# Mutating a minibinder against endoribonuclease YbeY

The target was endoribonuclease YbeY from Bacteriovoracales.

Target sequence: MEISGKYLNISVSDNSKSPWESKSVLKMLKDSLEVIEKFIYSSKTTLNKKSHPQILLDLHFCGDTRMRAINKAHRGKDKTTDVLSFPGFESLRADGVSDVYDGMIHLGDIIISRQVAQKQAREFKITVADEVIHLFVHGLLHVLGYDHEISEEEEIIMTDLENKILKDISKSRKK

Starting binder sequence: DEELFEEIIREPLAGVSLLDLAVRLFGDRAEAREFLRDAFERVERDDDAGDIRSKLRRYLQAEANERANQ

Here is the predicted structure of the unmutated complex.
């Protein structure tokens, strides 16, 4: 399945055998695309509409069993987690040095556990769709080359950007 | 675990730690620390410090939202 904005196309895969909040999740993602595209083409990234008019991203929803296997294989941690990101580039940040080609840009992959997202939504007292968009934005920042582990300054930068994007998404929904 | 907890909640980011934020919300240092400790018991200890702080901030934000809605 594909969620398409003017520039960003998200290929969505979902291995669920049972019903879950997928309709509200996909609607939230679709309704958030304009804000996400605005950030992707902002002064914070090296991407621009003229050189990179097509942006691709793979989004995968899986269960805890599959997430645990992926986390073990790629991070050496035999446990589930909420989101994993696999960037296509070392950095797409404006302040990064990257050899970014023109044309169609595949940002990478974002993988979200349905069960962890559902658990966290309950714990944070928000809807599952709200939790998934939070995890997606977090994963998107990683795909773009942000990493809060590097330093205190990088943690502040990533936290501020995440909060700004989520606030803008929330504002766009109220209209 | 106790050393990690203290490091996580006391490390200032732009001059403000998680403990500072929690004290602003609860108005009491002991209550703030108790809340943060309970939240810390729910996170994965082998996650990096930034991920742990991010989740603790979300628990704090959820509590702040709860109080604002009362």
């Amino acid at each position: 399945m594909e969620i398409s904005g003017k520039y960003l196309n998200i290929s969505v895969s979902d291995n669920s055998k049972s019903p879950w909040e997928s309709k509200s999740v996909l609607k939230m993602l679709k309704d958030s695309l304009e804000v996400i595209e605005k950030f992707i083409y902002s002064s914070k990234t090296t991407l621009n509409k003229k050189s990179h008019p097509q942006i691709l991203l793979d989004l995968h929803f899986c269960g805890d069993t599959r997430m645990r296997a992926i986390n073990k294989a790629h991070r050496g941690k035999d446990k589930t987690t909420d989101v994993l990101s696999f960037p296509g580039f070392e950095s797409l940040r404006a302040d990064g040095v990257s050899d970014v080609y023109d044309g169609m840009i595949h940002l990478g992959d974002i993988i979200i556990s349905r069960q962890v997202a559902q658990k966290q939504a309950r714990e944070f007292k928000i809807t599952v769709a709200d939790e998934v968009i939070h995890l997606f934005v977090h994963g998107l920042l990683h795909v773009l080359g942000y990493d809060h582990e590097i330093s205190e300054e990088e943690e502040i930068i990533m936290t501020d950007l995440e909060n700004k994007i989520l606030k803008d998404i929330s504002k766009s929904r109220k209209k | 675990d106790e050393e990690l907890f203290e490091e996580i909640i006391r490390e200032p980011l732009a001059g403000v730690s998680l403990l500072d934020l929690a004290v602003r919300l609860f108005g009491d240092r002991a209550e703030a620390r108790e809340f943060l400790r309970d939240a810390f018991e729910r996170v994965e200890r082998d996650d990096d410090a930034g991920d742990i702080r991010s989740k603790l901030r979300r628990y704090l934000q959820a509590e702040a939202n709860e109080r604002a809605n009362q």

All structures and binding effects described here were predicted by computation, and none was measured.

## Round 1: Glu11→Ser + Pro12→Ala + Arg53→Lys + Lys55→Asp

This variant lost much of the starting binder's predicted affinity. It could not be placed reliably on the target, so the starting design remained the reference. On the binder's fourth helix, Arg53 had formed a salt bridge with target Glu155, and Lys55 another with target Asp82. Asp55 would bring two negative charges together, a plausible but untested cause.

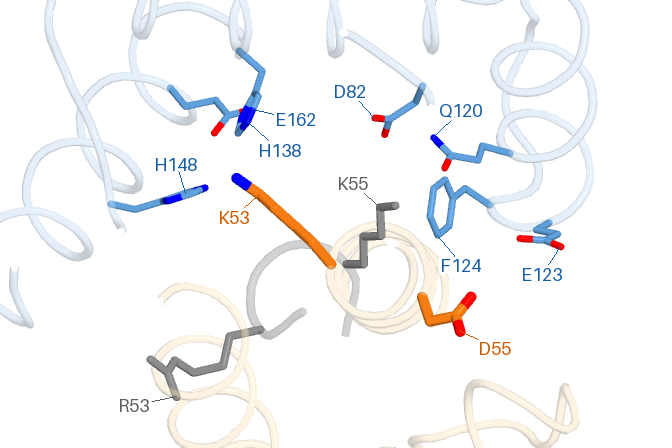
Binder Arg53→Lys + Lys55→Asp, laid onto the earlier pose near target Asp82, His138 and Glu162, with old side chains gray, new ones orange and target residues blue. These views use one predicted model apiece and draw its polar contacts as dashes; the text follows the consensus of the predictions, so the two can differ.

## Round 2: Glu31→Arg + Gly50→Ala + Ser54→Arg

These mutations were flagged for a predicted affinity gain and became the reference. On helix 4, Arg54 reached the target where serine had not, pairing with its Asp82 and lying against its His138. Ala50's methyl group rested on target His148 and Glu155, which glycine had only grazed. Position 31 stayed out of contact. The helix 4 changes probably helped, though neither was tested alone.

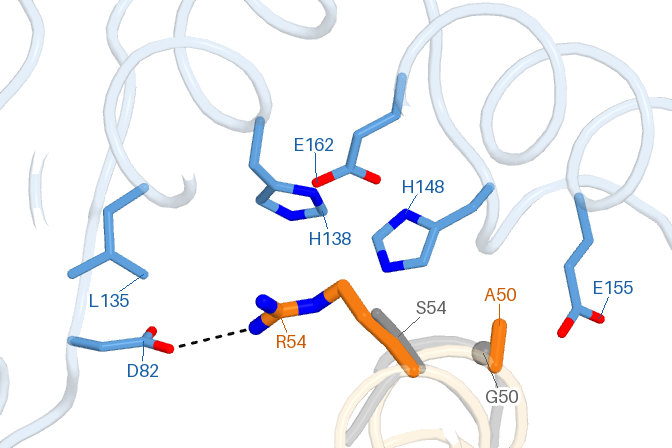
Binder Ser54→Arg + Gly50→Ala with target Asp82, His138, His148 and Glu155.

## Round 3: Asp47→Glu + Asp48→Glu + Arg58→Tyr

The variant was modelled to engage the target far less strongly than the reference and was discarded. Tyr58, on helix 4, kept arginine's contacts with target Phe124 and His134 but could not replace its salt bridge to Glu131. In the binder's loop, the longer Glu47 lost aspartate's bridges to target Lys77 and Lys79, while Glu48 still faced the like charge of target Glu149. The lost charge pairs offered a likely explanation.

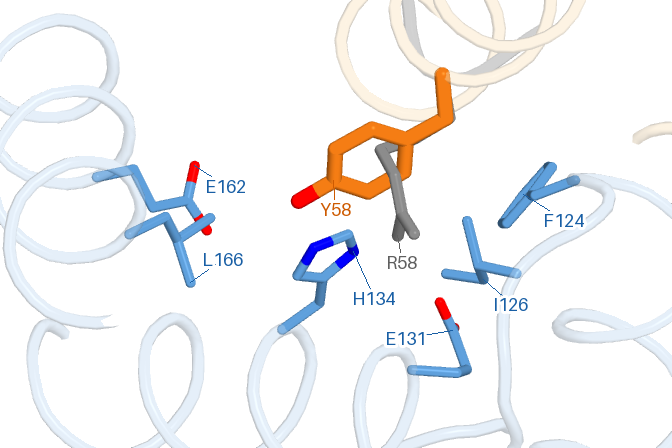
Binder Arg58→Tyr with target Phe124, Glu131 and His134.

## Round 4: Arg53→Tyr + Ala62→Asp + Glu66→Met

This variant lost predicted affinity heavily and was dropped. No dependable binding arrangement emerged. The mutations removed the charges that had paired binder Arg53 with target Glu155 and binder Glu66 with target Lys125. They also put a carboxylate where Ala62 had met the nonpolar ring of target Phe124. Any of these could have mattered.

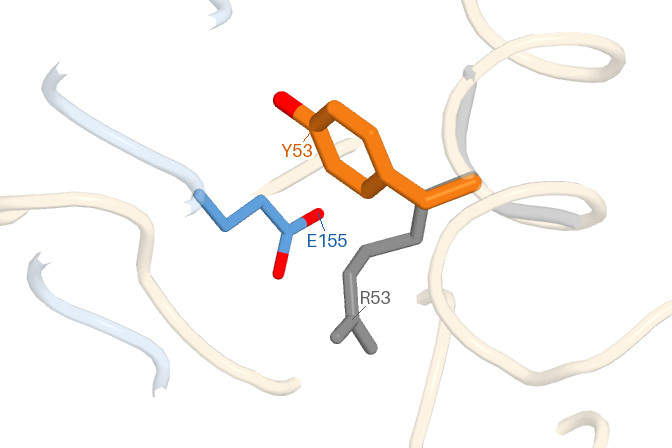
Binder Arg53→Tyr, laid onto the earlier pose beside target Glu155.

## Round 5: Leu13→Asn + Asp47→Tyr + Ala50→His + Tyr59→Asn

This set was flagged for a large predicted affinity loss and rejected. Asn13, in a binder loop, retained leucine's contact with target Ile156 but not Glu155, and His50 shifted from target Glu155 toward Glu149. Asn59 still hydrogen-bonded to target Glu123. Tyr47 gave up both lysine salt bridges, and binder Glu44 and Asp46 also lost contacts with target Lys79. Despite new contacts elsewhere, the acidic loop's loosened hold may have been costly.

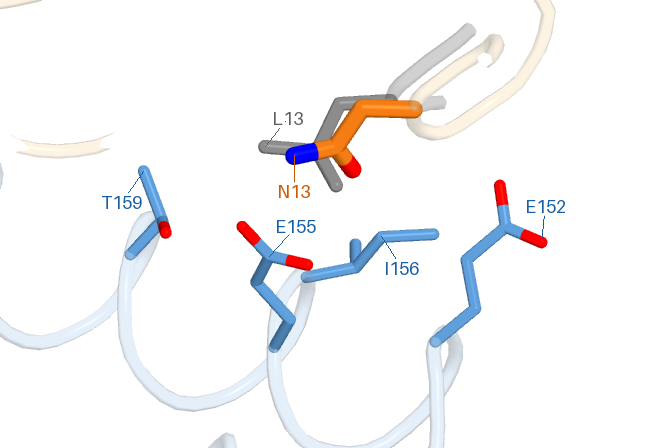
Binder Leu13→Asn with target Glu155 and Ile156.

## Round 6: Leu13→Tyr + Arg58→Glu + Tyr59→Phe

Predicted binding was far weaker than for the reference, which stayed in place. The complex was too uncertain to assign contacts. Glu58 would face target Glu131 with a repelling charge, and Phe59 lacked the hydroxyl with which tyrosine could hydrogen-bond to target Glu123. The bulk of Tyr13 was a further unknown.

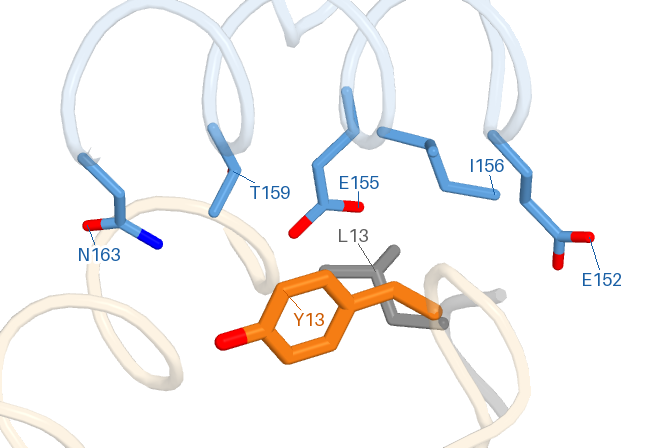
Binder Leu13→Tyr with target Glu152, Glu155 and Ile156.

## Round 7: Leu13→Gln + Ala14→His + Leu21→Glu + Asp48→Ser

This variant gained predicted affinity and became the reference. Gln13 stayed against target Ile156 and added a hydrogen bond to Glu155, which leucine could not offer. His14 reached beyond alanine to cover target Ile156 and hydrogen-bond to Asp160. Ser48 replaced a repulsion from target Glu149 with a hydrogen bond, and Glu21 lay outside the interface. Together, the changes suggested that hydrogen-bond donors suited this acidic surface.

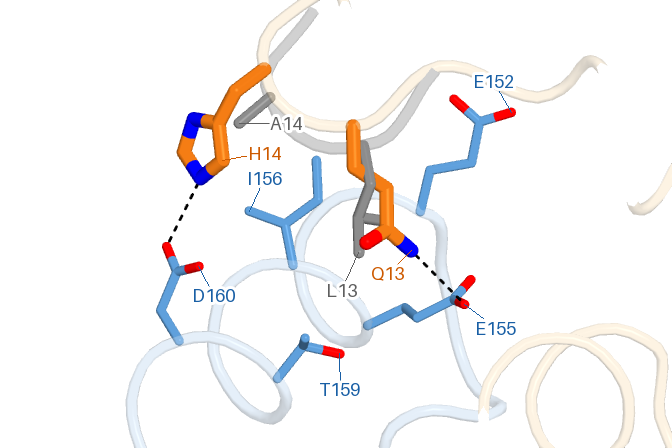
Binder Leu13→Gln + Ala14→His with target Glu155, Ile156 and Asp160.

## Round 8: Glu44→Leu + Ser48→Asp + Ala50→Gly

The prediction flagged a large affinity loss, and the mutations were not kept. Leu44 abandoned the salt bridge to target Lys79, and binder Asp46 lost its own. Asp48 found target Arg75 and Lys77 but again sat near Glu149. Gly50 traded alanine's side-chain contacts for a backbone hydrogen bond to target His148. The new interactions apparently did not repay the losses.

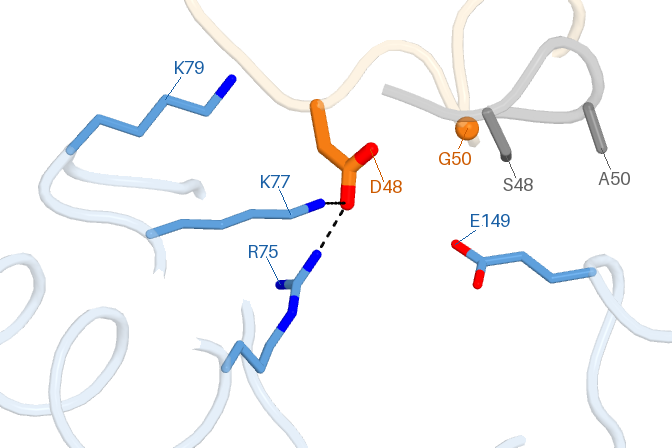
Binder Ser48→Asp + Ala50→Gly, with the old binder laid onto the new pose near target Arg75, Lys77 and Glu149.

## Round 9: Glu11→Met + Lys55→Arg + Arg58→Leu + Glu66→Gln

The variant was expected to engage the target much less strongly than the reference and was set aside. Met11 spread over target Glu152, Glu155 and Ile156, and Arg55 added a bridge to target Asp82. However, Leu58 kept only target Phe124, losing Glu131 and His134, and Gln66 reduced the salt bridge with target Lys125 to a hydrogen bond. These losses probably outweighed the additions.

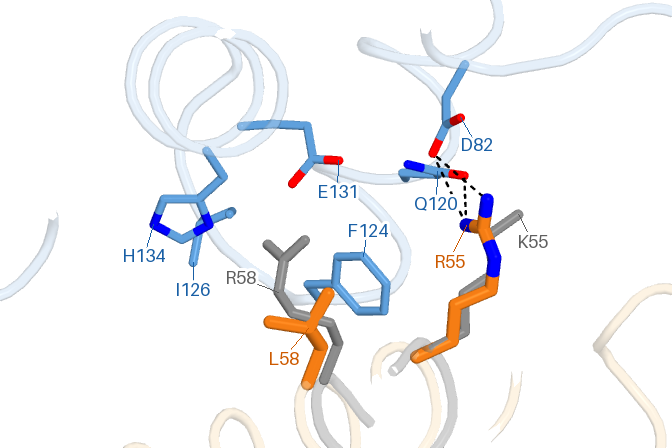
Binder Arg58→Leu + Lys55→Arg with target Asp82, Phe124, Glu131 and His134.

## Round 10: Asp51→Tyr

This variant roughly kept its predicted affinity, leaving the reference unchanged. Asp51, on helix 4, had hydrogen-bonded to target His148 while lying near the like charge of Glu149. Tyrosine removed both interactions and only brushed the target, so the benefit and cost may have cancelled.

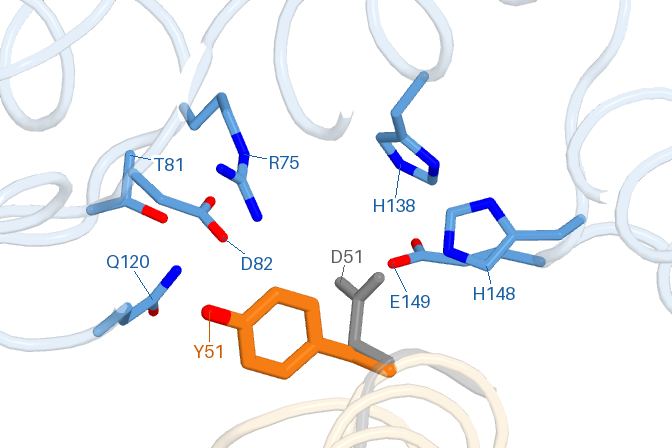
Binder Asp51→Tyr with target Asp82, His148 and Glu149.

## Round 11: Glu11→Leu + Gln13→Leu + Glu44→Val + Arg54→His

These mutations were flagged for a predicted affinity loss and discarded. In the reference, Arg54 now bridged to target Glu162 and hydrogen-bonded to His138. His54 touched both but made only a hydrogen bond to Glu162. Leu13 lost the hydrogen bond to target Glu155, and Val44 the bridge to target Lys79. Leu11 removed a repulsion from target Glu152, apparently too little compensation.

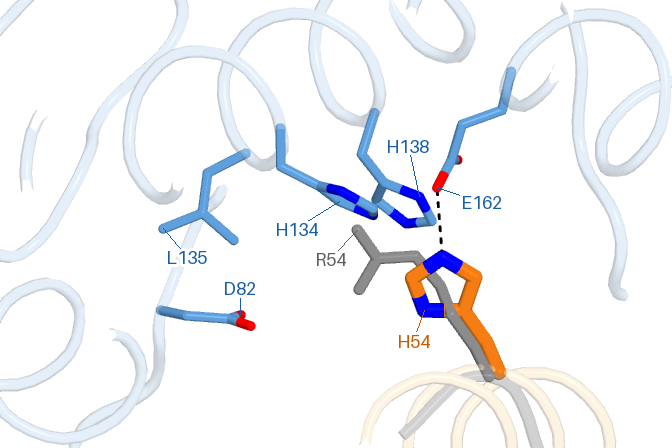
Binder Arg54→His with target His138 and Glu162.

## Round 12: Arg29→Glu

The variant was predicted to engage the target more strongly than the reference and replaced it. Neither residue at this position on binder helix 3 made lasting contact with the target, so the contacts did not explain the gain.

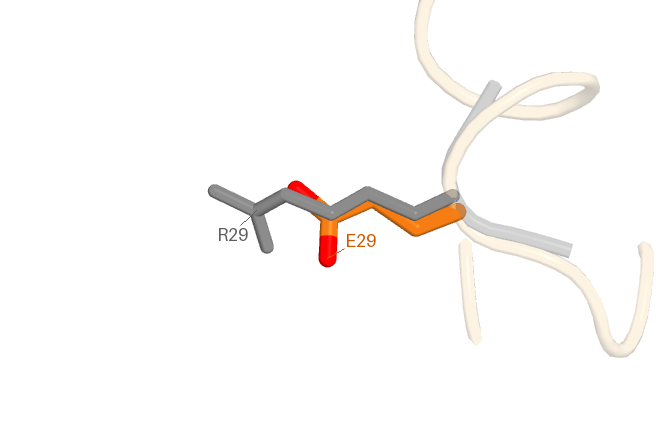
Binder Arg29→Glu, with no target residue close enough to draw.

## Round 13: Ala50→Pro + Arg58→Gln + Glu66→Lys

This variant lost a great deal of predicted affinity and was rejected. Gln58 hydrogen-bonded to target Glu131 and His134 but had no charge for a salt bridge. Lys66 no longer contacted target Lys125, as expected of like charges. Pro50 preserved alanine's contacts, although neighboring binder Asp51 sat less closely against target His148. The two broken bridges were plausible causes.

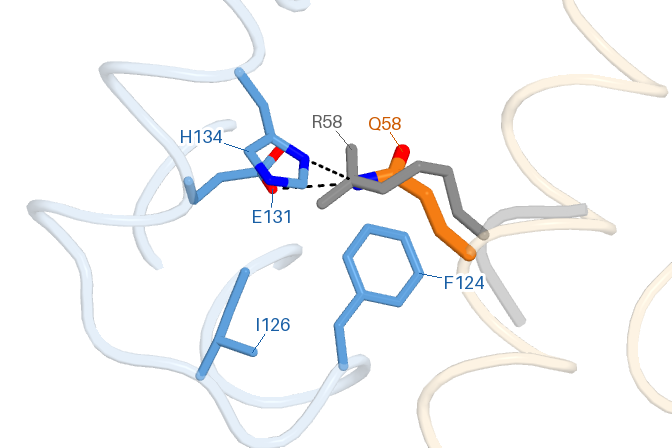
Binder Arg58→Gln with target Phe124, Glu131 and His134.

## Round 14: Glu11→Asp + Glu44→Lys + Arg57→Glu

This set was flagged as neutral for predicted affinity, and the reference stood. Asp11 remained near the like charge of target Glu152, and Glu57 gave up only a glancing contact with target Thr159. Lys44 and binder Asp46 lost their bridges to target Lys79, while binder Arg45 gained a backbone hydrogen bond to it. Those bridges were thus dispensable here, and were unlikely to explain earlier losses alone.

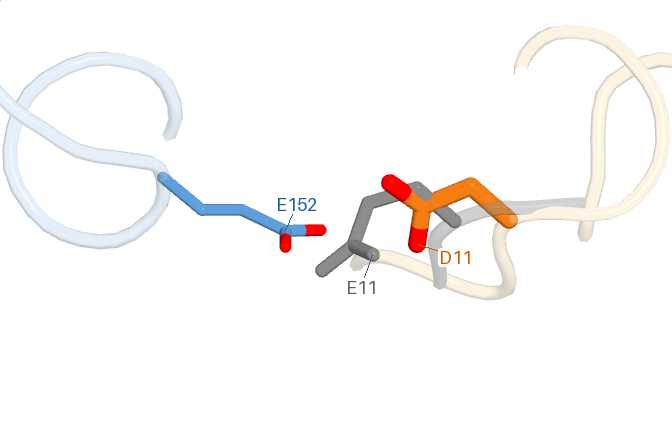
Binder Glu11→Asp beside target Glu152.

## Round 15: Glu11→Met + Ala50→Ser + Ala62→Ser

The variant was modelled to engage the target about as strongly as the reference, which was retained. Both serines preserved alanine's contacts, and Ser62 added a hydrogen bond to the backbone of target Phe124. Met11 again removed a repulsion and broadened its contact, without net benefit. Small side chains seemed sufficient at positions 50 and 62.

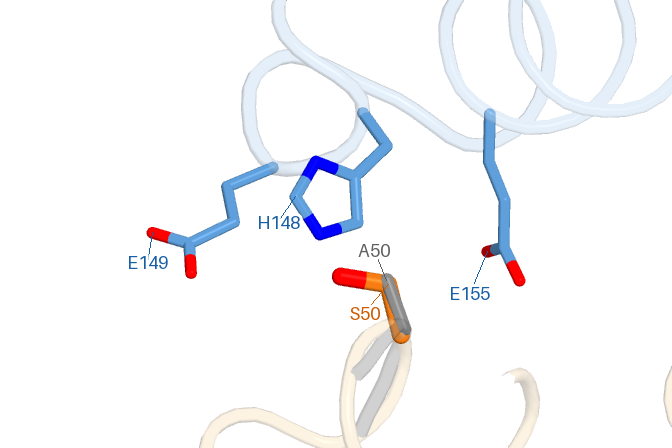
Binder Ala50→Ser with target His148, Glu149 and Glu155.

## Round 16: Arg58→Lys

This variant lost predicted affinity and was not kept. Lysine preserved the salt bridge to target Glu131 and the contact with Phe124, but no longer lay against His134. Charge alone therefore seemed insufficient, and arginine's broad, flat guanidinium group probably supplied useful contact as well.

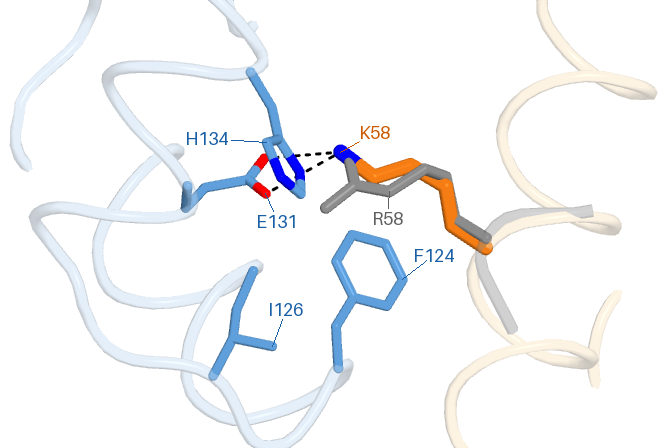
Binder Arg58→Lys with target Phe124, Glu131 and His134.

## Round 17: Leu18→Val

The prediction flagged essentially no affinity change, and Leu18 stayed. This position on binder helix 2 lay outside the interface with either side chain, and the smaller hydrophobic residue appeared to be tolerated.

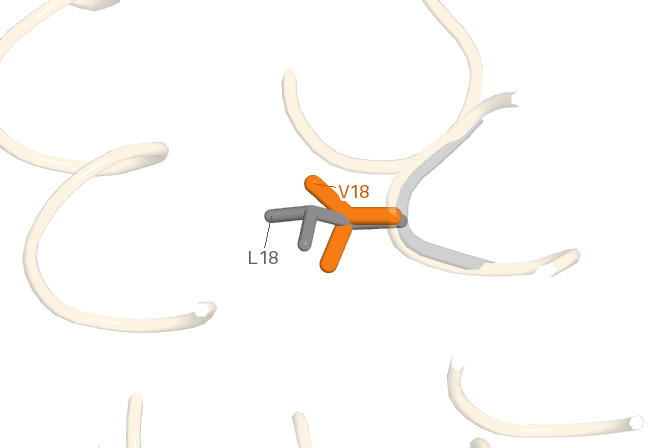
Binder Leu18→Val, with no target residue close enough to draw.

## Round 18: Arg58→Ala

The variant was predicted to engage the target less strongly than the reference and was dropped. Alanine still touched target Phe124 but could reach neither Glu131 nor His134. The loss was smaller than in the combined variants that altered this position, hinting that their other mutations, or their particular replacements for arginine, added to the damage.

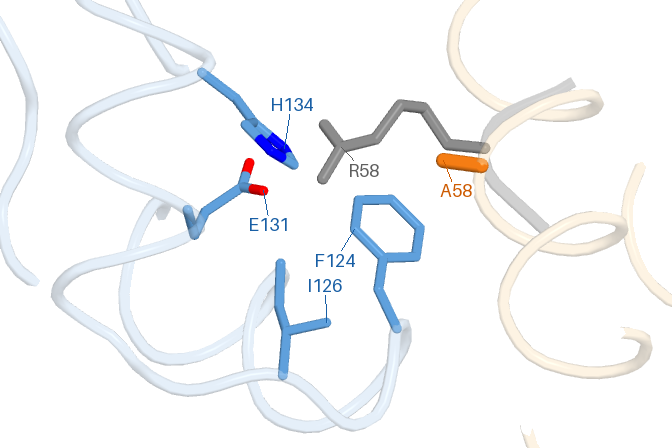
Binder Arg58→Ala with target Phe124, Glu131 and His134.

## The resulting design

The best design came from round 12 and carried Leu13→Gln + Ala14→His + Leu21→Glu + Arg29→Glu + Glu31→Arg + Asp48→Ser + Gly50→Ala + Ser54→Arg. Its interface was confidently modelled, and its predicted binding was far stronger than the starting binder's.

Final binder sequence: DEELFEEIIREPQHGVSLLDEAVRLFGDEARAREFLRDAFERVERDDSAADIRRKLRRYLQAEANERANQ

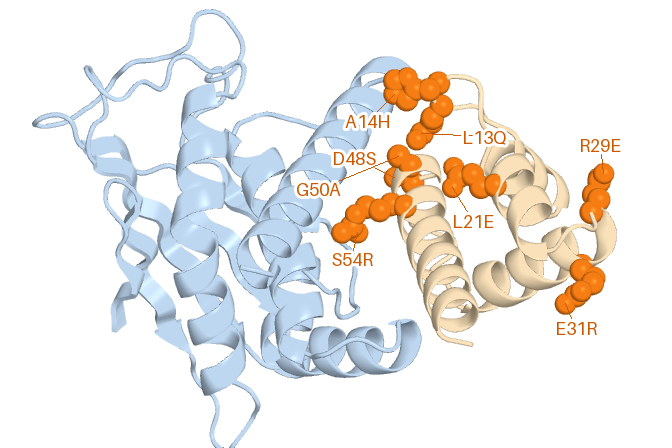
The final complex, with the target pale blue, the binder pale orange and side chains that differ from the start as orange spheres.

## What the target wants from a binder

The predictions favored a helix 4 that met the target's acids with arginines: binder Arg53 at Glu155, Arg54 at Glu162 and His138, and Arg58 at Glu131, His134 and Phe124. Position 58 had the firmest evidence, since even lysine fell short on its own. The favored helix also set Tyr59 against target Glu123 and Phe124, paired Glu66 with target Lys125, and kept positions 50 and 62 small, as alanine or serine.

In the binder's loops, the predictions favored hydrogen-bond donors facing target carboxylates: Gln13 at Glu155, His14 at Asp160 and Ser48 at Glu149. Acidic binder residues 44 and 46 met target Lys79, although those bridges could be spared in one combination.

The changes to avoid were replacing Arg58 and, on the weaker evidence of combined mutations, removing the charge at binder positions 53, 54 or 66, replacing Asp47, or introducing acids at 48, 55 or 62. Extra hydrophobic contact at position 11 brought no evident predicted benefit.